# Nanobody Recognition of a DNA Polymerase Helix-Hairpin-Helix Motif Protein

The target was a DNA polymerase helix-hairpin-helix motif domain-containing protein from Eubacteriales.

Target sequence: MFPKAHAVAYVMMAWRIAWYKVFYPLEYYCAFFSIRASSFNYDTMCFGKETLENHMKNITMKPKDMQTGRESDTLKDMRIVQEMYARGFEFLPIDLKIAQDVNFQIIDGKIMPALSTIEGLGDKAATAILLATKDGAFLSKDDFKQRTKTSQTVIDKLSEYGILGDIPQSNQLSFI

Starting nanobody, numbered sequentially along the chain: EVQLVESGGGLVQAGGSLRLSCVASGIDLSRRPMAWYRQPPGNERDWVATIIAKRTHYADSVKGRFTVSRDNAKNTLYLQMNSLEPEDTATYYCWDYYNRIWGQGTLVTVSS

Backbone model:
Amino acid sequence: MFPKAHAVAYVMMAWRIAWYKVFYPLEYYCAFFSIRASSFNYDTMCFGKETLENHMKNITMKPKDMQTGRESDTLKDMRIVQEMYARGFEFLPIDLKIAQDVNFQIIDGKIMPALSTIEGLGDKAATAILLATKDGAFLSKDDFKQRTKTSQTVIDKLSEYGILGDIPQSNQLSFI
Amino acid sequence: EVQLVESGGGLVQAGGSLRLSCVASGIDLSRRPMAWYRQPPGNERDWVATIIAKRTHYADSVKGRFTVSRDNAKNTLYLQMNSLEPEDTATYYCWDYYNRIWGQGTLVTVSS
């Protein structure tokens, strides 16, 4: 049972969050996804409202007792993303030169997701990519793999999402 | 410079078929999340389909009639449209999610 002072603090905090959501929506969503969202996924959530709603439909078409706990948690975060899209806000694609490891960012009135939102890329691996990016541009996918120690599965996903751009597979094309 | 060019639009009878093409230059389409959108005359742009790697998603209004695919050798995205209805009349655009660019569009007119 919470003390009376703690109950008042929770109510005041809830009102401040609701106020912030109304008047500073980008900041609200950016902070929520960075700190509160437990199951945010780049692939399912960041390619527009319609792609998101297709994923949500695939989950909600199941009876609730047939949904996994992960699906149920992801659906909660998806509903917040759906609200964000309905209010006219958008994500930017992850740009390796700019993206942070675990924090979402506001850039030009849009939200760039964190690297850790990539499926299979944990917080430690996201930090490794961030640090390697600061040491210089990647010359190839092999260079990326060597410098970041990232699994081939994750490299393939980054490539499929366009995040690695058009860099070659290897450093075979030498420069002077 | 990234450029997308749609083609394959035209006039078709209801129940007919068309295949739209989106040719990309300056990017490798095989490695890009891509979409098709359409803008009916006098209306806002509506989502049609999305392709991410091997996964495809369709608007309910076109599901089962439209198929998105790509030909990596030709760096081309396709939209195969079957069982066309007058409601499918629109200018069709391809969209590159990463570069956030549209093509110029191709007009499809479906007559009853």

All structures were computer models, and effects on binding were predicted from their interfaces, not measured.

## 1. R55->S and H57->F

Replacing the binder's R55 with serine and H57 with phenylalanine, both in CDR2, was predicted to impair binding. R55 had formed a salt bridge with target D43, while H57 had rested against target T51, N54 and H55. The variant could not be placed reliably on the target. Either the lost charge or the nonpolar ring on a polar patch could have been responsible. The starting design remained the incumbent, the best so far and the basis for the next variant.

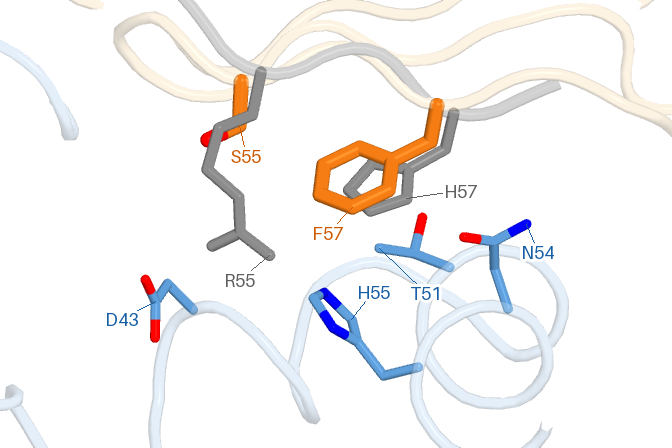
R55->S and H57->F beside target D43, T51, N54 and H55, with old side chains in gray, new ones in orange and target residues in blue. Here and below, any dashes link polar atoms that lie close in one sampled model; the description keeps to bonds found in a majority of the models.

## 2. Y97->L

With Y97->L in CDR3, predicted binding was weaker. The tyrosine had lain against target F47 and hydrogen-bonded to its backbone. Leucine offers neither a ring nor a hydroxyl, which may explain why no dependable binding mode emerged. The incumbent was kept.

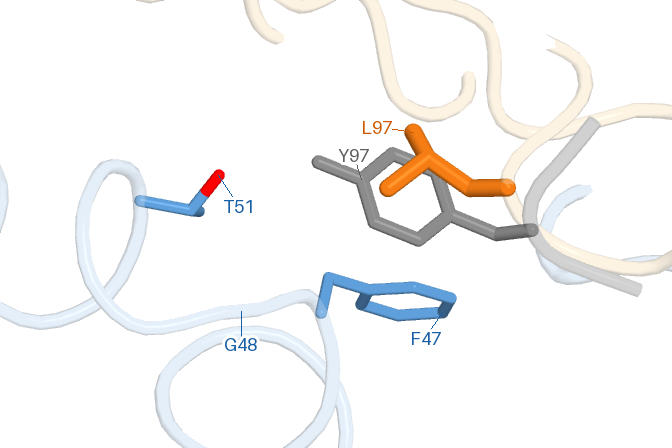
Y97->L near target F47, G48 and T51.

## 3. P33->Y

The CDR1 replacement P33->Y was strongly disfavored by the calculation. The compact proline had fitted against the rings of target F47 and Y161, whereas the variant's position was uncertain. Tyrosine was probably too bulky here, and it also removed proline's restraint on the backbone. It was not retained.

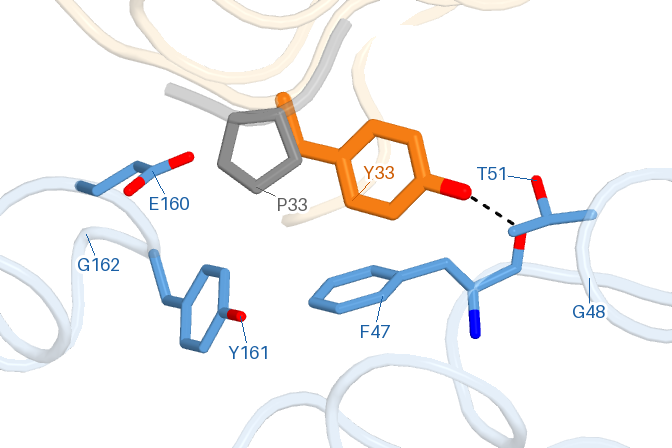
P33->Y among target F47, G48, T51, E160, Y161 and G162.

## 4. R55->K

R55->K came out ahead in the prediction and became the incumbent. Lysine preserved the salt bridge to target D43, consistent with a positive charge suiting this site. The unchanged pairing did not explain its advantage over arginine.

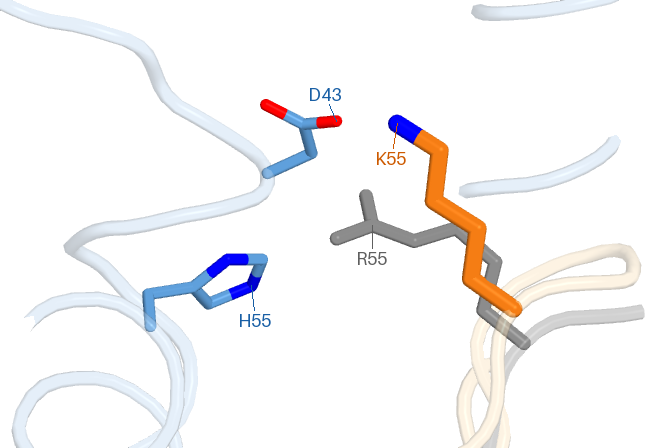
R55->K beside target D43 and H55.

## 5. R32->P and P33->Y

The CDR1 pair R32->P and P33->Y scored far below the incumbent and was discarded. The modelled complex became unreliable, with no assurance of either earlier interaction: R32's salt bridge to target D166, or P33's fit against target F47 and Y161. Since P33->Y had already fared badly alone, this variant revealed little about position 32.

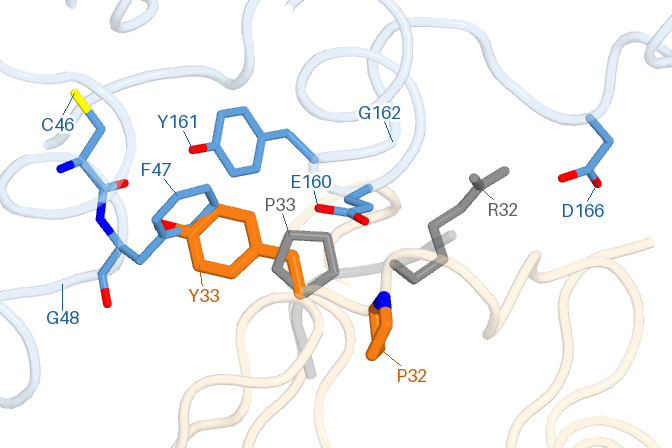
R32->P and P33->Y laid onto the earlier design's pose, near target F47, Y161, G162 and D166.

## 6. I27->F and Y97->F

Together, I27->F in CDR1 and Y97->F in CDR3 were predicted to improve binding greatly, and both were carried forward. Position 27 only grazed target D166 before and after. F97 still lay against target F47, though without tyrosine's hydrogen bond. Binder R31 gained contact with target D166, and binder D28 moved near that same like-charged residue.

The hydroxyl at 97 thus appeared dispensable, and the earlier leucine result more likely reflected loss of the ring. F27 might have adjusted the CDR1 loop, but neither replacement was tested alone.

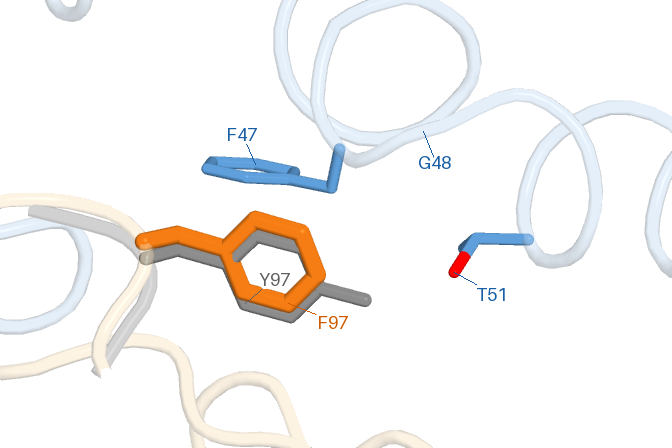
Y97->F near target F47, G48 and T51.

## 7. R32->P

Predicted binding was much weaker with R32->P alone, so the incumbent stood. Arginine had touched target G162 and paired with target D166; proline merely brushed target Y161. Neighboring binder R31 also lost its hydrogen bonds to the backbone of target G162 and I167, and its contact with D166. New contacts from binder Y37 to target E50 and from binder A53 to target Y161 did not compensate. Proline probably both removed a useful charge and distorted the loop.

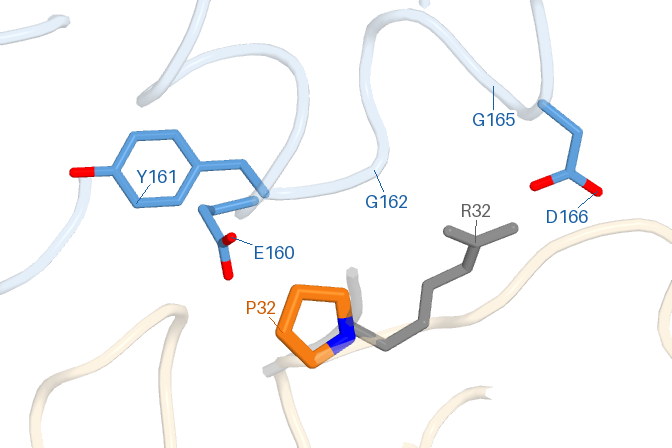
R32->P near target Y161, G162, G165 and D166.

## 8. A53->P and Y58->D

The calculation strongly disfavored A53->P with Y58->D, both in CDR2, and neither was kept. A53 had sat against target E160, while Y58 had only skimmed target N54. No convincing placement was found for the variant. Proline may have strained the CDR2 turn, but the aspartate's effect could not be separated from it.

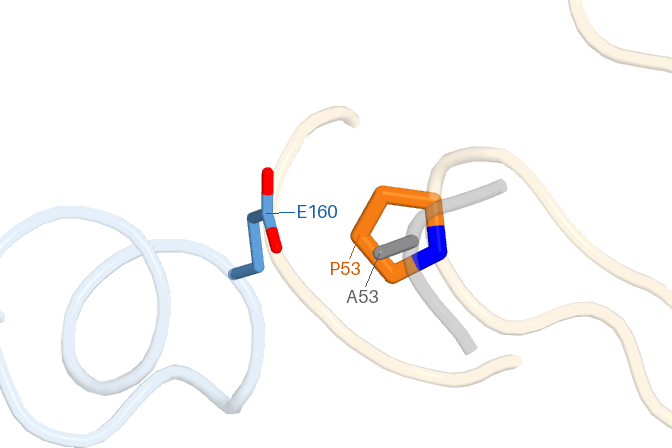
A53->P laid onto the earlier design's pose, beside target E160.

## 9. G26->N and Y58->N

G26->N in CDR1, combined with Y58->N, came out behind in the prediction and was set aside. Position 26 lost its marginal contact with target D166, and position 58 stayed at the fringe of target N54. Elsewhere, binder R31 lost contact with target D166, and binder K55 lost its salt bridge to target D43. These peripheral replacements seem to have acted indirectly, perhaps through loop shape.

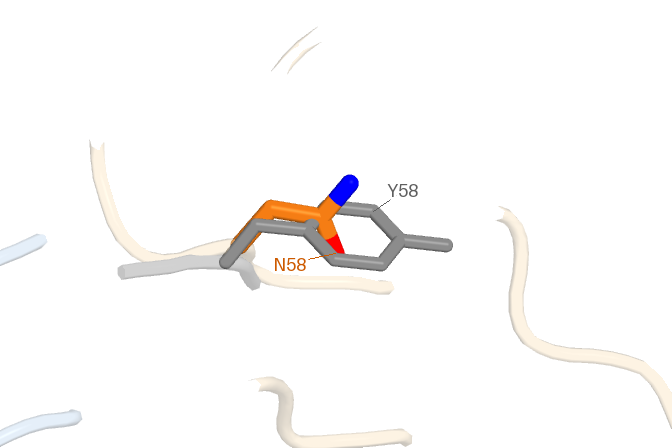
Y58->N, with no target residue close enough to be drawn.

## 10. A53->G and K55->R

A53->G with K55->R scored above the incumbent and succeeded it. Glycine largely gave up alanine's contact with target E160. The restored arginine then formed salt bridges with both target D43 and E160, where lysine had reached only D43. In CDR3, binder Y98 gained a hydrogen bond to the backbone of target I94. Removing the methyl group may have made room near E160 or let the turn relax.

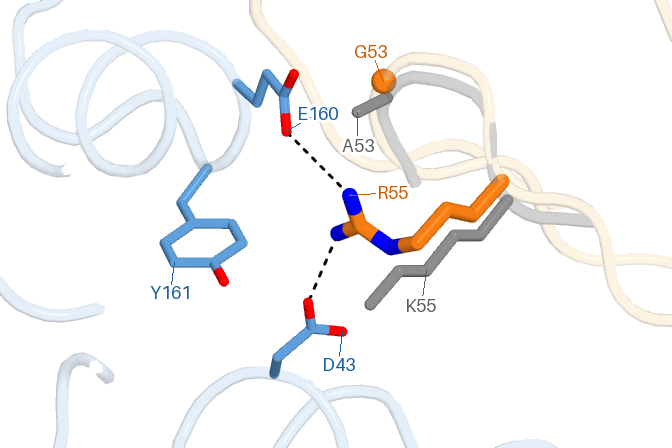
A53->G and K55->R near target D43, E160 and Y161.

## 11. R31->K and N99->S

The replacements R31->K in CDR1 and N99->S in CDR3 were predicted to impair binding, leaving the incumbent in place. Lysine kept arginine's hydrogen bonds to the backbone of target G162 and I167, added one to the backbone of D166, and avoided the like charge of target K141. Position 99 made no lasting contact in either form.

However, binder R32 lost its salt bridge to target D166, and binder T50 its hydrogen bond to target T51. Those losses may have outweighed the local gains, although which replacement caused them was unresolved.

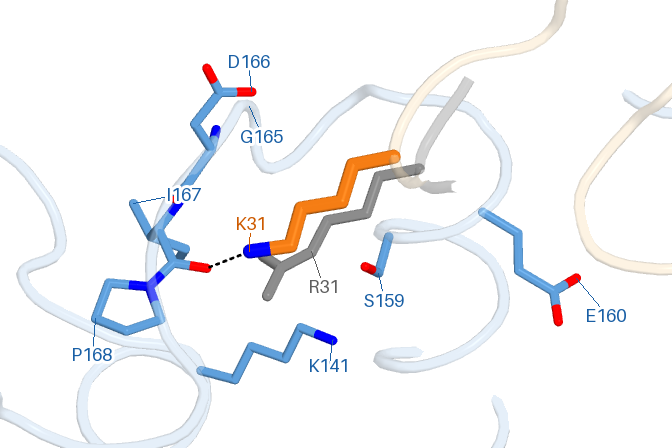
R31->K near target K141, D166, I167 and P168.

## 12. T50->N

T50->N in CDR2 gave weaker predicted binding and was dropped. Asparagine hydrogen-bonded to target T51 just as threonine had, but binder H57 lost a hydrogen bond to target N54. The longer side chain may have disturbed the neighboring polar contacts along this target helix.

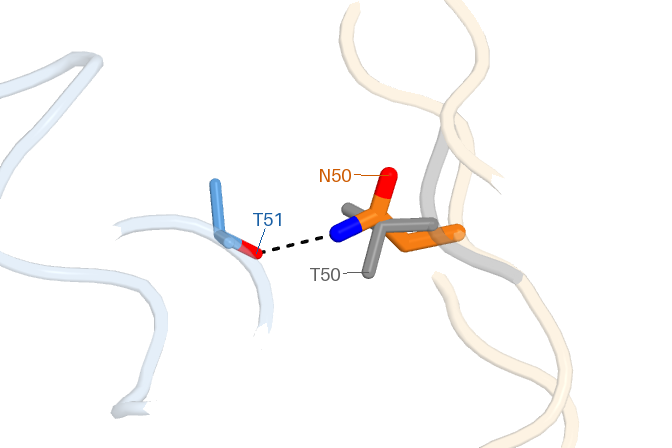
T50->N beside target T51.

## 13. R32->K and F97->L

R32->K with F97->L fell far behind in the prediction, and the incumbent was retained. Despite its charge, lysine did not maintain the salt bridge to target D166 or any other stable contact. Binder D28 and R31 lost backbone hydrogen bonds to target D166 and G162, respectively, while binder Y37 gained a hydrogen bond to target E50. Leucine still touched target F47. Arginine's reach and phenylalanine's flat ring could both have mattered, in keeping with earlier variants at these positions.

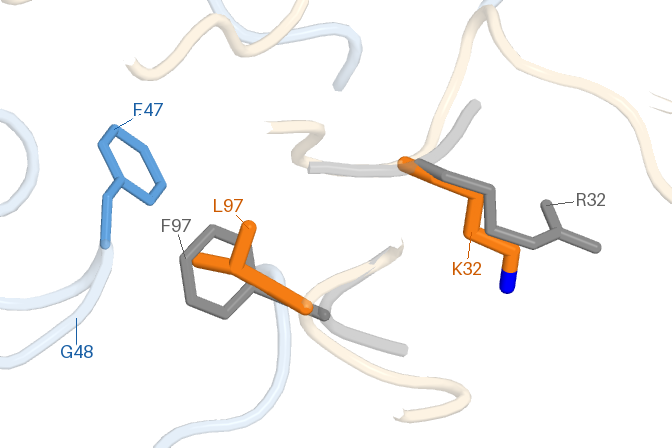
R32->K and F97->L, with the old binder laid onto the new pose, near target F47 and G48.

## 14. I52->L and Y58->F

Predicted binding was far weaker after the CDR2 replacements I52->L and Y58->F, which were not adopted. Isoleucine had touched both target F47 and Y161, but leucine reached only F47. Position 58 remained marginal to target N54. Binder R55 lost its salt bridge to target E160, and binder Y98 its hydrogen bond to target I94, although binder T50 gained packing against target T51. Isoleucine's branching may fit the aromatic pair better, but an effect of the missing hydroxyl at 58 could not be excluded.

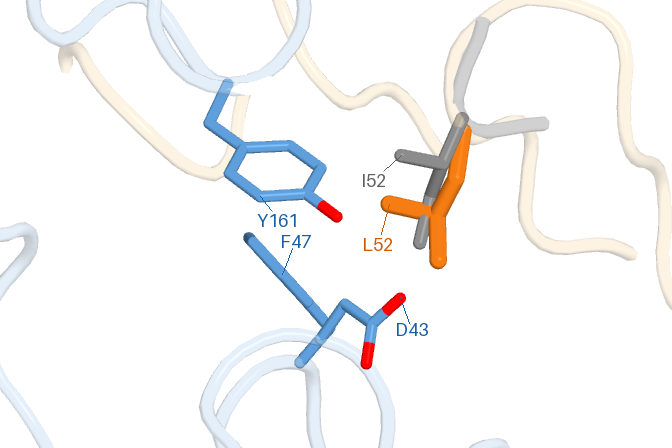
I52->L near target D43, F47 and Y161.

## 15. R55->K

This time R55->K left predicted binding about the same, and the incumbent kept its arginine. Lysine retained the salt bridge to target D43 but not the one to E160. The second bridge therefore seemed to add little, suggesting that G53 accounted for more of the gain in variant 10.

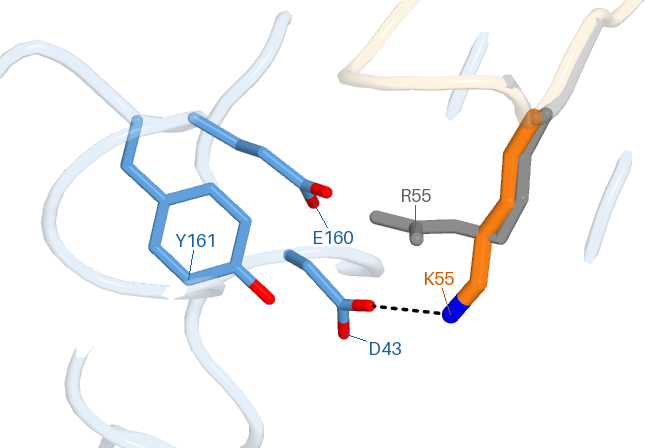
R55->K near target D43, E160 and Y161.

## The final design and the target's preferences

The best design was variant 10, which carried I27->F, A53->G and Y97->F. It scored far above the start, with a confidently modelled interface.

Final sequence: EVQLVESGGGLVQAGGSLRLSCVASGFDLSRRPMAWYRQPPGNERDWVATIIGKRTHYADSVKGRFTVSRDNAKNTLYLQMNSLEPEDTATYYCWDFYNRIWGQGTLVTVSS

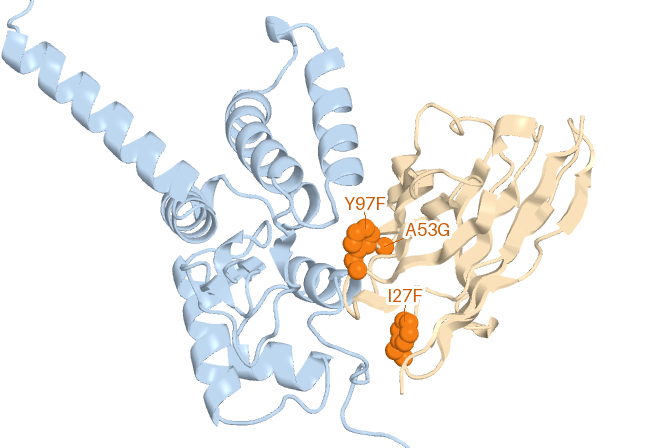
The final complex, with the target pale blue, the binder pale orange and side chains that differ from the start as orange spheres.

The predictions favored a closely fitted hydrophobic center. Target F47 and Y161 were best met by the binder's compact P33 and branched I52, with an aromatic ring at 97 against F47. Phenylalanine served best there, in combination with F27.

Around this center, the predictions favored binder R32 opposite target D166, R31 along the backbone of the target's G162 to I167 loop, and lysine or arginine at 55 opposite target D43. They also favored glycine at 53, and the polar T50 and H57 against the target helix bearing T51, N54 and H55. Binder W47, D60, Y98 and R100 contacted target E50, K57, P93 and E90, respectively, but were never varied.

The clearest things to avoid were tyrosine at 33, proline at 32, leucine at 97 and asparagine at 50. Proline at 53, leucine at 52, lysine at 31 or 32, and replacements at 58 were disfavored too, though tested only in pairs. Even conservative replacements often coincided with lost contacts elsewhere, so the predictions favored preserving the fit of each loop as a whole.